# Mutating a minibinder against a diguanylate cyclase

The target was a diguanylate cyclase from Gammaproteobacteria incertae sedis.

Target sequence: MKRARRYEKPLSVILCDLDNFKQINDSYGHQVGDEVLIVIARLILKSVRVTDFAGRWGGEEFMIICPESDLNQAIRVAEKLRMEIEMQPFSEIGQRTSSFGVASFVLGDDIDAMLKRADRCTLSCKKRW

Starting binder: MSKEEIKKKLIKNFLYVYNKLTEEDRKEFKKKFDKLEEDPNIKQADSLELTNEFVEKKKKERQ

The predicted pose of the binder on its target:
């Protein structure tokens, strides 16, 4: 009985990838690409809340899990990160942009459906506004 | 395991931790995950392994 209320807490997911990362590897080599990903990972870890979880997966894609965050809160985190990545002065490659998808798990939701919403939203966060 | 299946299982594990476990368990989970996050080059598979092990341990403790 009492546990039903715990299922209503929001949880959000942010998927992030660096635009045109293949071009970075093709133009500057994989060592430079790896260094860029390390910079992005550190930027994400510094910028998320203490309660958020960030992890890299699959080459250039990052996932951030935001417990007890609704959709609007997660969108604000994603937009902050998008702007910080755009402002990052990457030494050899210049300015780069990133794309974000954001989705929140809601009561009665299906994880497959949630992820499809986040994947459809891996376009620029500018389009999401 | 495909990237899609890994993402689903990760989210499922996080939902279990945040919907079924105690605040003390969530703090313990966060500590273990923070240690993994100190490596900026962490991979999905490492995160999945850690969260699976944690969730399975807590499920057994609740039996």
């Amino acid at each position: 009985m009492k546990r039903a209320r715990r299922y209503e807490k929001p949880l959000s997911v942010i998927l992030c990838d660096l635009d045109n990362f293949k071009q970075i590897n093709d133009s500057y080599g994989h060592q430079v690409g790896d260094e860029v990903l390390i910079v992005i990972a550190r930027l994400i870890l510094k910028s998320v809340r203490v309660t958020d979880f960030a992890g890299r997966w699959g080459g250039e894609e990052f996932m951030i899990i935001c417990p007890e965050s609704d959709l609007n809160q997660a969108i604000r985190v994603a937009e902050k990160l998008r702007m910080e990545i755009e402002m990052q002065p990457f030494s050899e490659i210049g300015q780069r942009t990133s794309s974000f998808g954001v989705a929140s798990f809601v009561l009665g939701d299906d994880i497959d459906a949630m992820l499809k919403r986040a994947d459809r939203c891996t376009l620029s966060c500018k389009k999401r506004w | 395991m495909s990237k899609e299946e890994i993402k689903k299982k990760l989210i499922k594990n996080f939902l279990y931790v945040y919907n079924k476990l105690t605040e003390e368990d969530r703090k313990e989970f966060k500590k273990k995950f923070d240690k993994l996050e100190e490596d900026p080059n962490i991979k999905q598979a490492d995160s999945l392994e850690l969260t699976n092990e944690f969730v399975e341990k807590k499920k057994k403790e609740r039996q």

Every structure and every effect on binding described here was computed rather than measured.

## 1. S47->F

For the S47->F mutant, binding was predicted to improve. S47, on binder helix 3, had no stable target contact, whereas the phenylalanine lay against target W57. Covering that aromatic surface probably outweighed the loss of contact between binder L10 and target M63. This became the running best.

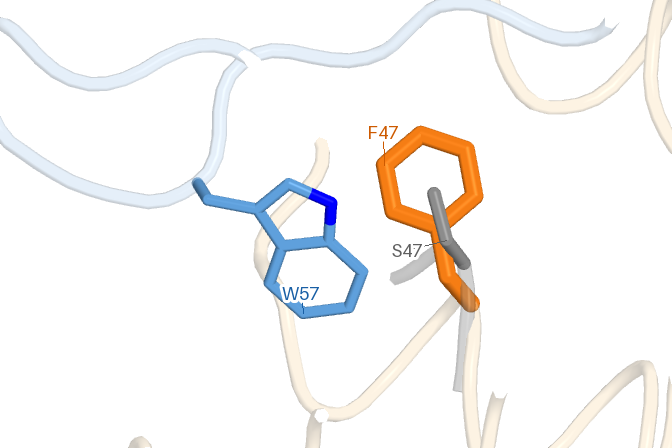
S47->F beside target W57, with the old side chain in gray, the new one in orange and the target in blue. The close-ups each come from a single predicted structure, whose polar contacts are dashed; the discussion ignores those that don't recur across predictions.

## 2. F14->Y/F47->Y

The computed verdict on F14->Y/F47->Y was much weaker binding. Binder F14, on helix 1, had rested on target F53 and I65, and binder F47 on target W57. The mutant could not be placed reliably, so its contacts were unknown. Burying a hydroxyl may have been costly at either site, and both mutations were dropped.

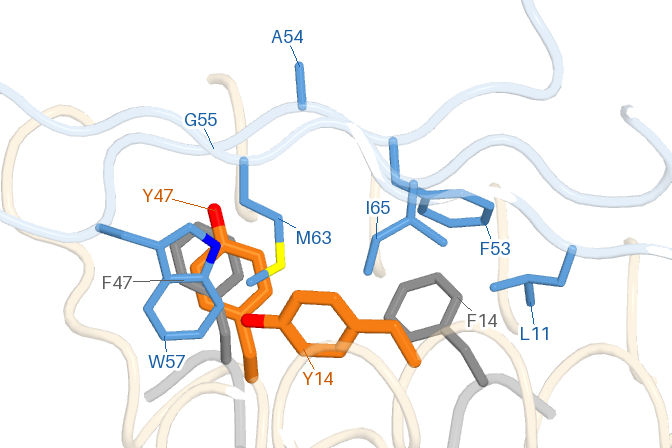
F14->Y/F47->Y overlaid on the earlier design's pose, near target F53, W57 and I65.

## 3. F14->L/F47->R

The model suggested that F14->L/F47->R left affinity far below the running best. Binder L14 still reached target F53 and I65, but R47 found no lasting partner. The binder also shifted, and its K8 lost a salt bridge to target D112. Removing either aromatic ring could have been responsible, and neither mutation was kept.

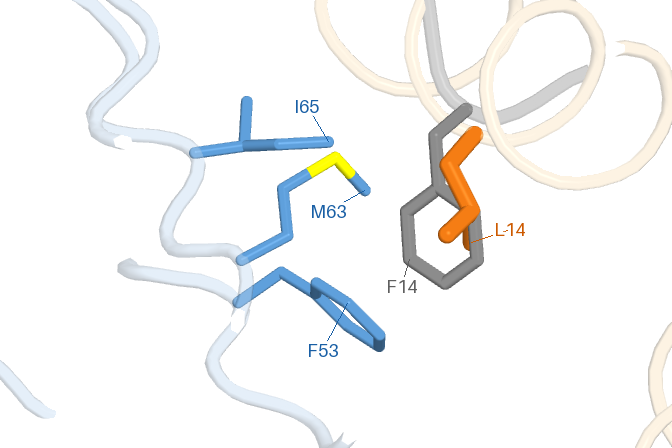
F14->L near target F53, M63 and I65, with the old binder overlaid on the new pose.

## 4. E37->M/Q44->G

E37->M/Q44->G appeared to improve predicted binding. E37, on binder helix 2, had only grazed target A54 and G55; methionine settled among target A41, I44, L45, A54, G55, R56 and F62. On helix 3, Q44 had touched target W57 and hydrogen-bonded to its backbone, while G44 made a backbone-to-backbone hydrogen bond with target R56.

A flexible, nonpolar side chain plausibly suited that largely hydrophobic pocket better than a carboxylate, although neither mutation was tested alone. Both joined the running best.

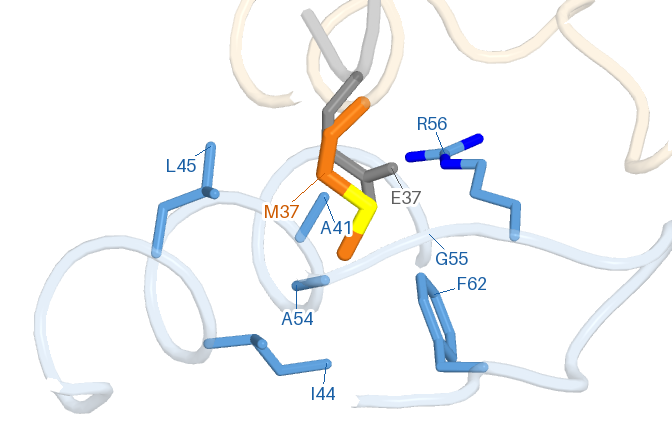
E37->M among target A41, I44, L45 and F62, with the old binder overlaid on the new pose.

## 5. Y18->W/D34->F

For Y18->W/D34->F, binding was expected to deteriorate sharply. On binder helix 1, W18 met target F53 and P67, as the tyrosine had. On helix 2, F34 kept the aspartate's contact with target L45 and added V48 and F53. The extra contact did not explain the drop, though either larger ring may have fitted poorly. The pair was discarded.

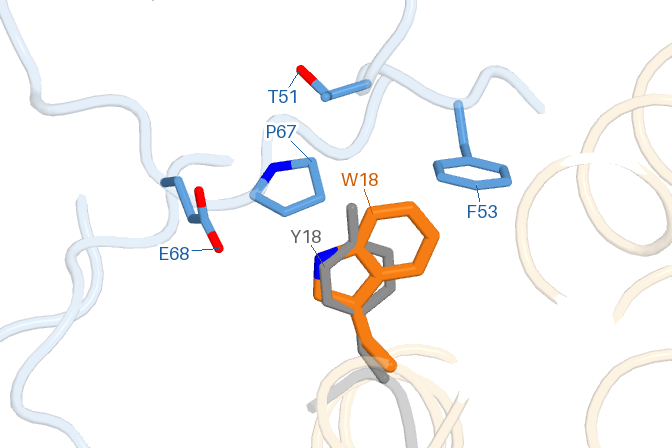
Y18->W beside target T51, F53, P67 and E68.

## 6. E38->W

The verdict on E38->W was weaker predicted binding. E38, on binder helix 2, had touched target L45, and tryptophan extended to target I38 and R42 as well. Elsewhere, the salt bridge to target E61 passed from binder K7 to K3. The contacts gave no clear cause for the decline, and E38 stayed.

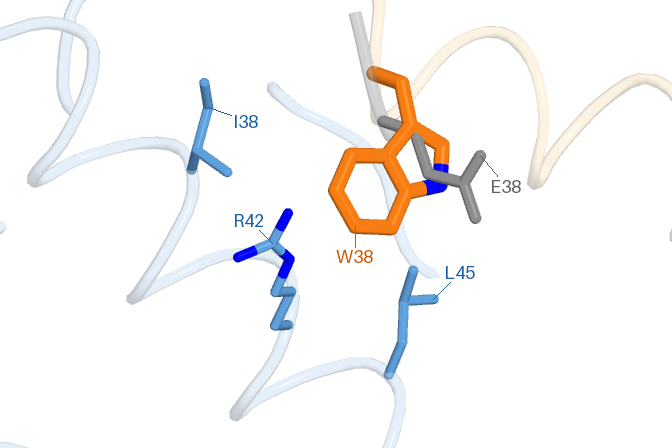
E38->W with target I38, R42 and L45.

## 7. D34->A

According to the model, D34->A left affinity higher than before. Both side chains touched target L45, so the likely benefit was removing a charge from beside a hydrophobic residue. Binder K7 also gained contact with target L15 and L115, while binder K3 took over its salt bridge to target E61. This mutant became the running best.

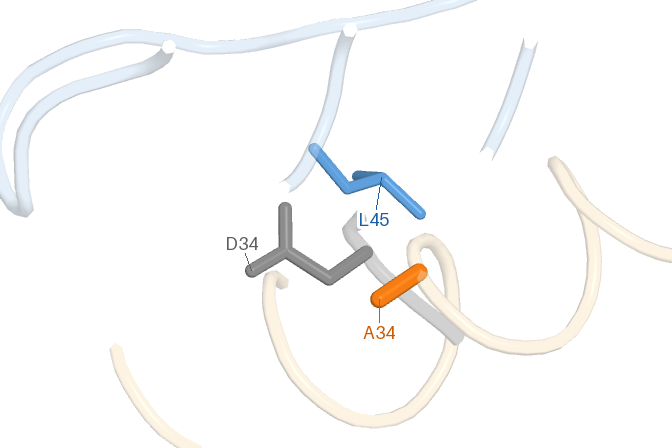
D34->A next to target L45.

## 8. F14->H

F14->H appeared to impair computed binding. Binder F14 had covered target F53, A54, G55 and I65, and histidine retained only F53 and I65. A smaller, more polar ring was probably a poorer match for this nonpolar patch, so the running best kept phenylalanine.

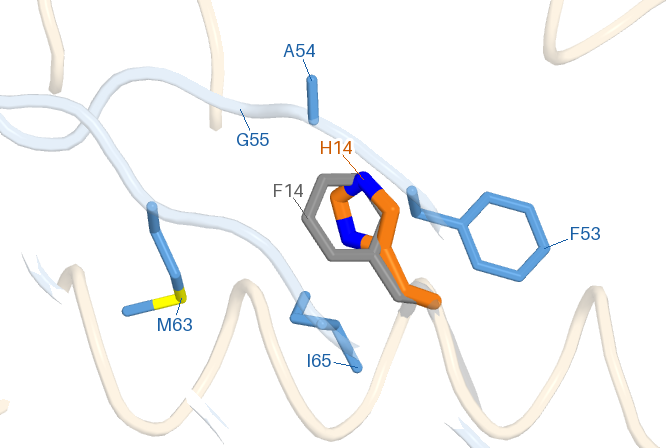
F14->H against target F53, A54, G55, M63 and I65.

## 9. F29->V

With F29->V, predicted binding fell steeply. This helix 2 position touched target F53 before and after, but binder F14 lost target A54 and G55, and binder I11 traded target I65 for V13 and M114. Valine may have been too small to support the packing that positioned helix 1. It was not carried forward.

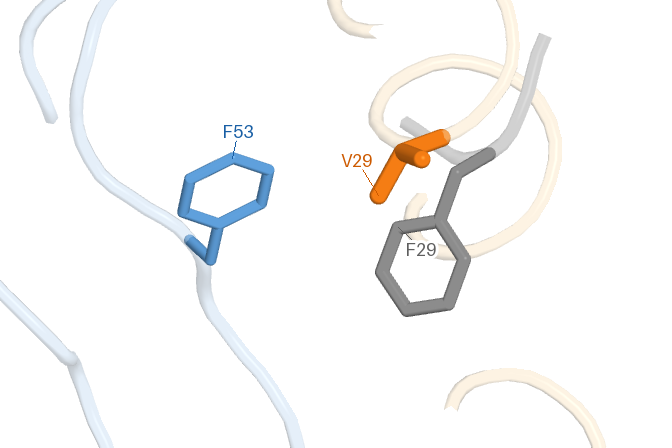
F29->V beside target F53.

## 10. M37->W

The modelled verdict on M37->W was a large loss of binding. Tryptophan contacted the same pocket residues as methionine, yet binder F14 lost target A54 and G55, and binder Y18 lost target T51. The rigid indole perhaps overfilled the pocket and disturbed the neighboring helix. M37 remained.

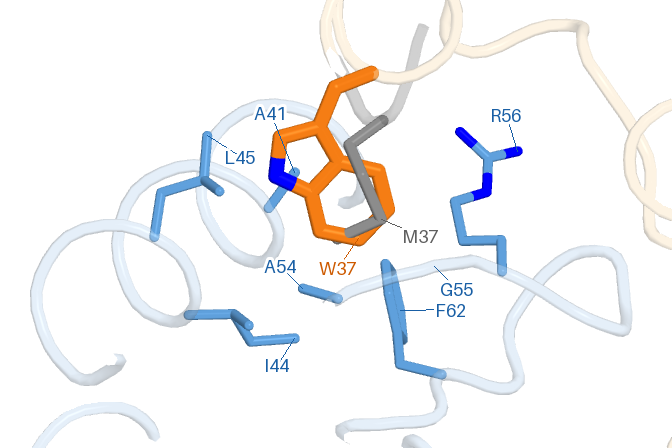
M37->W among target A41, I44, L45, R56 and F62.

## 11. I11->V

The model put affinity for I11->V about where it had been. On binder helix 1, valine preserved the isoleucine's contacts with target M63, I65, I111 and L115. That hydrophobic patch seemed to tolerate a slightly shorter branched side chain, but with no clear gain the running best stood.

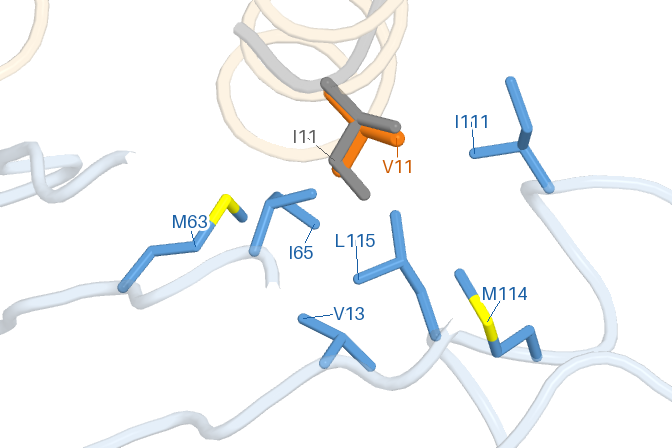
I11->V facing target M63, I65, I111 and L115.

## 12. Y18->W

Y18->W alone appeared to impair predicted binding severely. Binder Y18 had touched target T51, F53, P67 and E68 and hydrogen-bonded to E68. Tryptophan kept only F53 and P67, suggesting that tyrosine's shape and hydroxyl suited this site. The mutation was dropped. It could also have accounted for mutant 5, leaving the effect of D34->F unresolved.

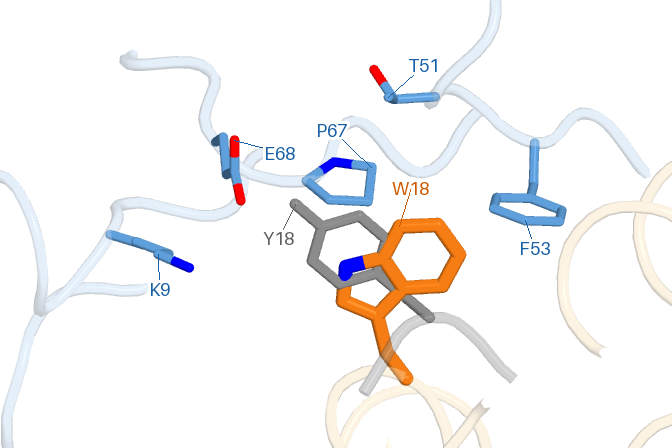
Y18->W with target K9, T51, F53, P67 and E68.

## 13. E4->H

For E4->H, binding was predicted to stay essentially unchanged. E4, early in binder helix 1, had no persistent target contact. Histidine hydrogen-bonded to target D112 and touched target L115 and K116, but these interactions may only have repaid the cost of displacing water. The running best kept E4.

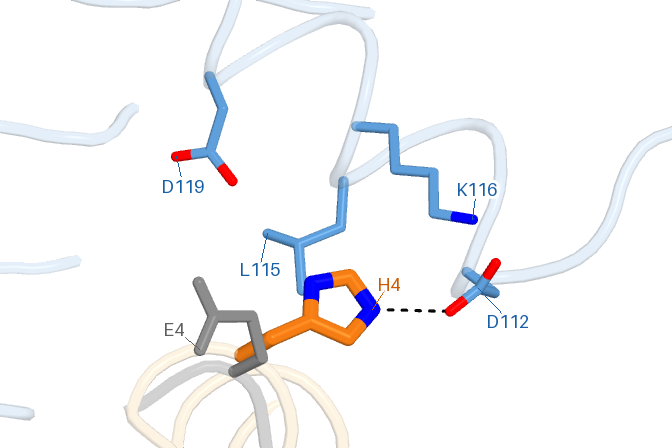
E4->H near target D112, L115, K116 and D119.

## 14. E4->H/I11->V

The verdict on E4->H/I11->V was that computed binding held steady. Binder H4 again made the hydrogen bond to target D112 that glutamate lacked, and V11 kept the isoleucine's hydrophobic partners. Two individually neutral mutations showed no benefit together, and neither was adopted.

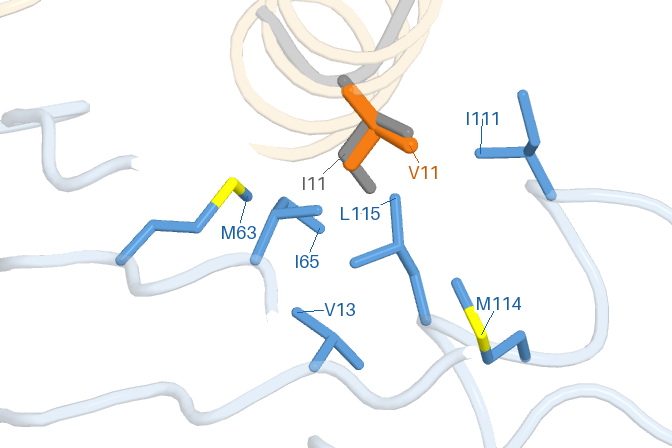
I11->V in the double mutant, with target M63, I65, I111 and L115.

## 15. K30->M

The model suggested that K30->M left affinity roughly as it was. K30, on binder helix 2, had hydrogen-bonded to the backbone of target loop residues R49, V50 and D52 while leaning on target F53. Methionine kept only F53, which binder F33 now touched too. Either those hydrogen bonds contributed little overall or new nonpolar contacts compensated. K30 was retained.

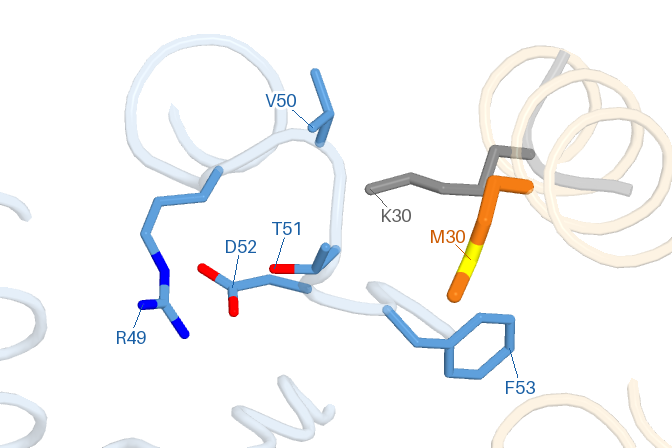
K30->M alongside target R49, V50, T51, D52 and F53.

## 16. F47->H

F47->H appeared to weaken modelled binding greatly. In the running best, binder F47 lay against target G55, whereas histidine touched target R56. Binder F14 also lost target A54 and G55, and binder Y18 lost target T51. This isolated change suggested that position 47 needed a hydrophobic side chain, and F47 stayed.

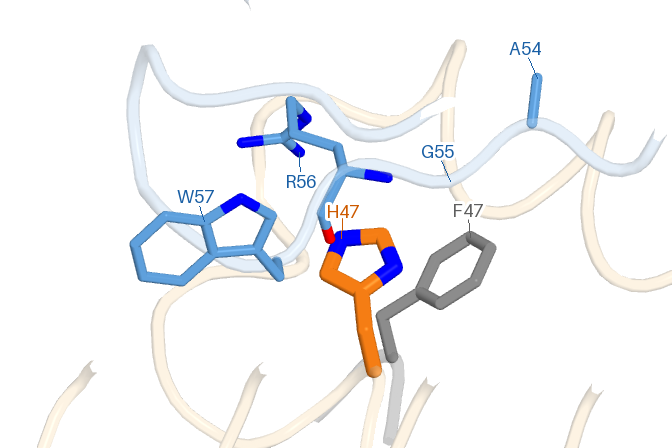
F47->H near target A54, G55, R56 and W57.

## 17. E38->M

For E38->M, binding was expected to remain about the same. Binder E38 had touched target R42 and L45 and formed a salt bridge with R42. Methionine gave up the bridge, kept both contacts and added target A41, possibly an even trade of charge pairing for nonpolar contact. The running best did not change.

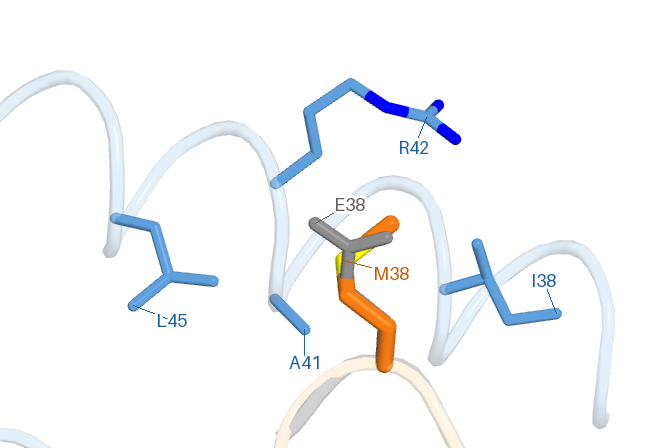
E38->M with target I38, A41, R42 and L45.

## 18. K7->M/F47->L

The predicted verdict on K7->M/F47->L was poorer binding. On binder helix 1, M7 kept the lysine's contacts with target L15, W57 and M63 but lost target L115 and the salt bridge to D119. Binder L47 still touched target G55, while binder I11 lost target M63 and I65. The missing charge, the missing ring or both could have mattered, and the pair was set aside.

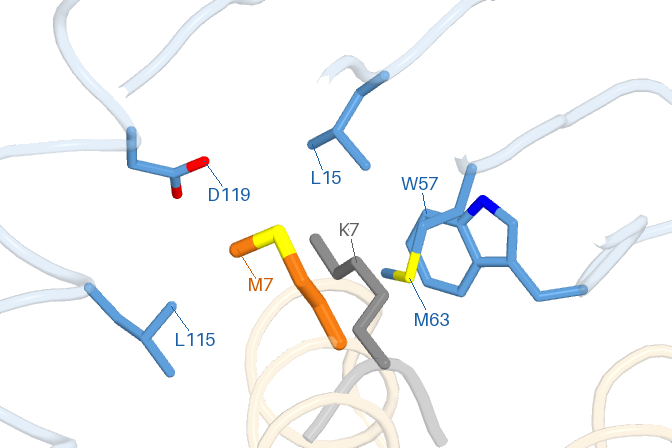
K7->M among target L15, W57, M63, L115 and D119.

## 19. F29->I

F29->I appeared to have little effect on predicted binding. Isoleucine did not maintain the phenylalanine's contact with target F53, although binder F33 gained one. Since valine had kept that contact and fared far worse, position 29 probably mattered more for supplying enough bulk within the binder. The mutation was not kept.

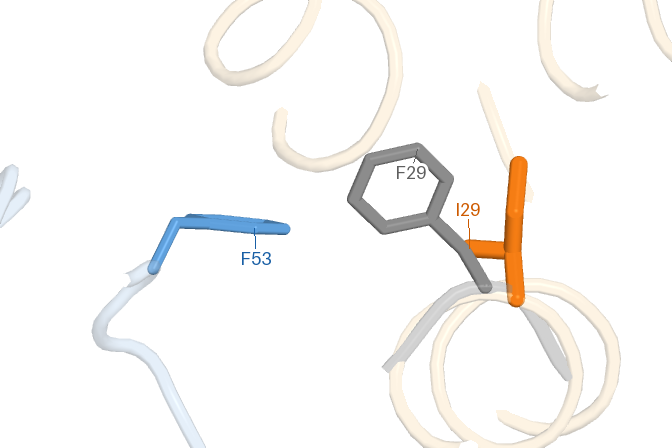
F29->I near target F53.

## The best design and what the target wanted

The best design was mutant 7, carrying D34->A/E37->M/Q44->G/S47->F. Its predicted binding was far better than the starting binder's, and its interface was modelled with confidence.

Final sequence: MSKEEIKKKLIKNFLYVYNKLTEEDRKEFKKKFAKLMEDPNIKGADFLELTNEFVEKKKKERQ

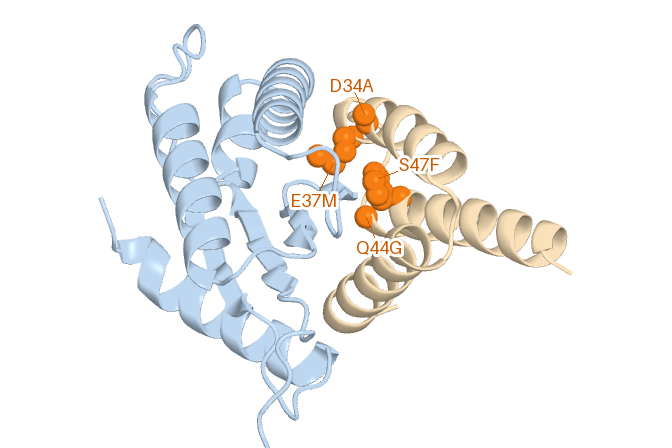
The final complex, with the target in pale blue, the binder in pale orange and the side chains that differ from the start as orange spheres.

The predictions favored a closely fitted hydrophobic center: phenylalanine at binder position 14 over target F53 and I65, methionine at 37 in the pocket lined by target I44, L45 and F62, and phenylalanine at 47 against target G55. They also favored isoleucine or valine at binder position 11, a small uncharged alanine at 34, and tyrosine at 18, which hydrogen-bonded to target E68. Support for binder G44, and for binder K7 with its salt bridge to target D119, came only from paired mutations.

The binder tolerated histidine at 4, isoleucine at 29 and methionine at 30 or 38. The predictions argued against histidine at 14 or 47, valine at 29, and tryptophan at 18, 37 or 38, even where the larger ring reached more of the target.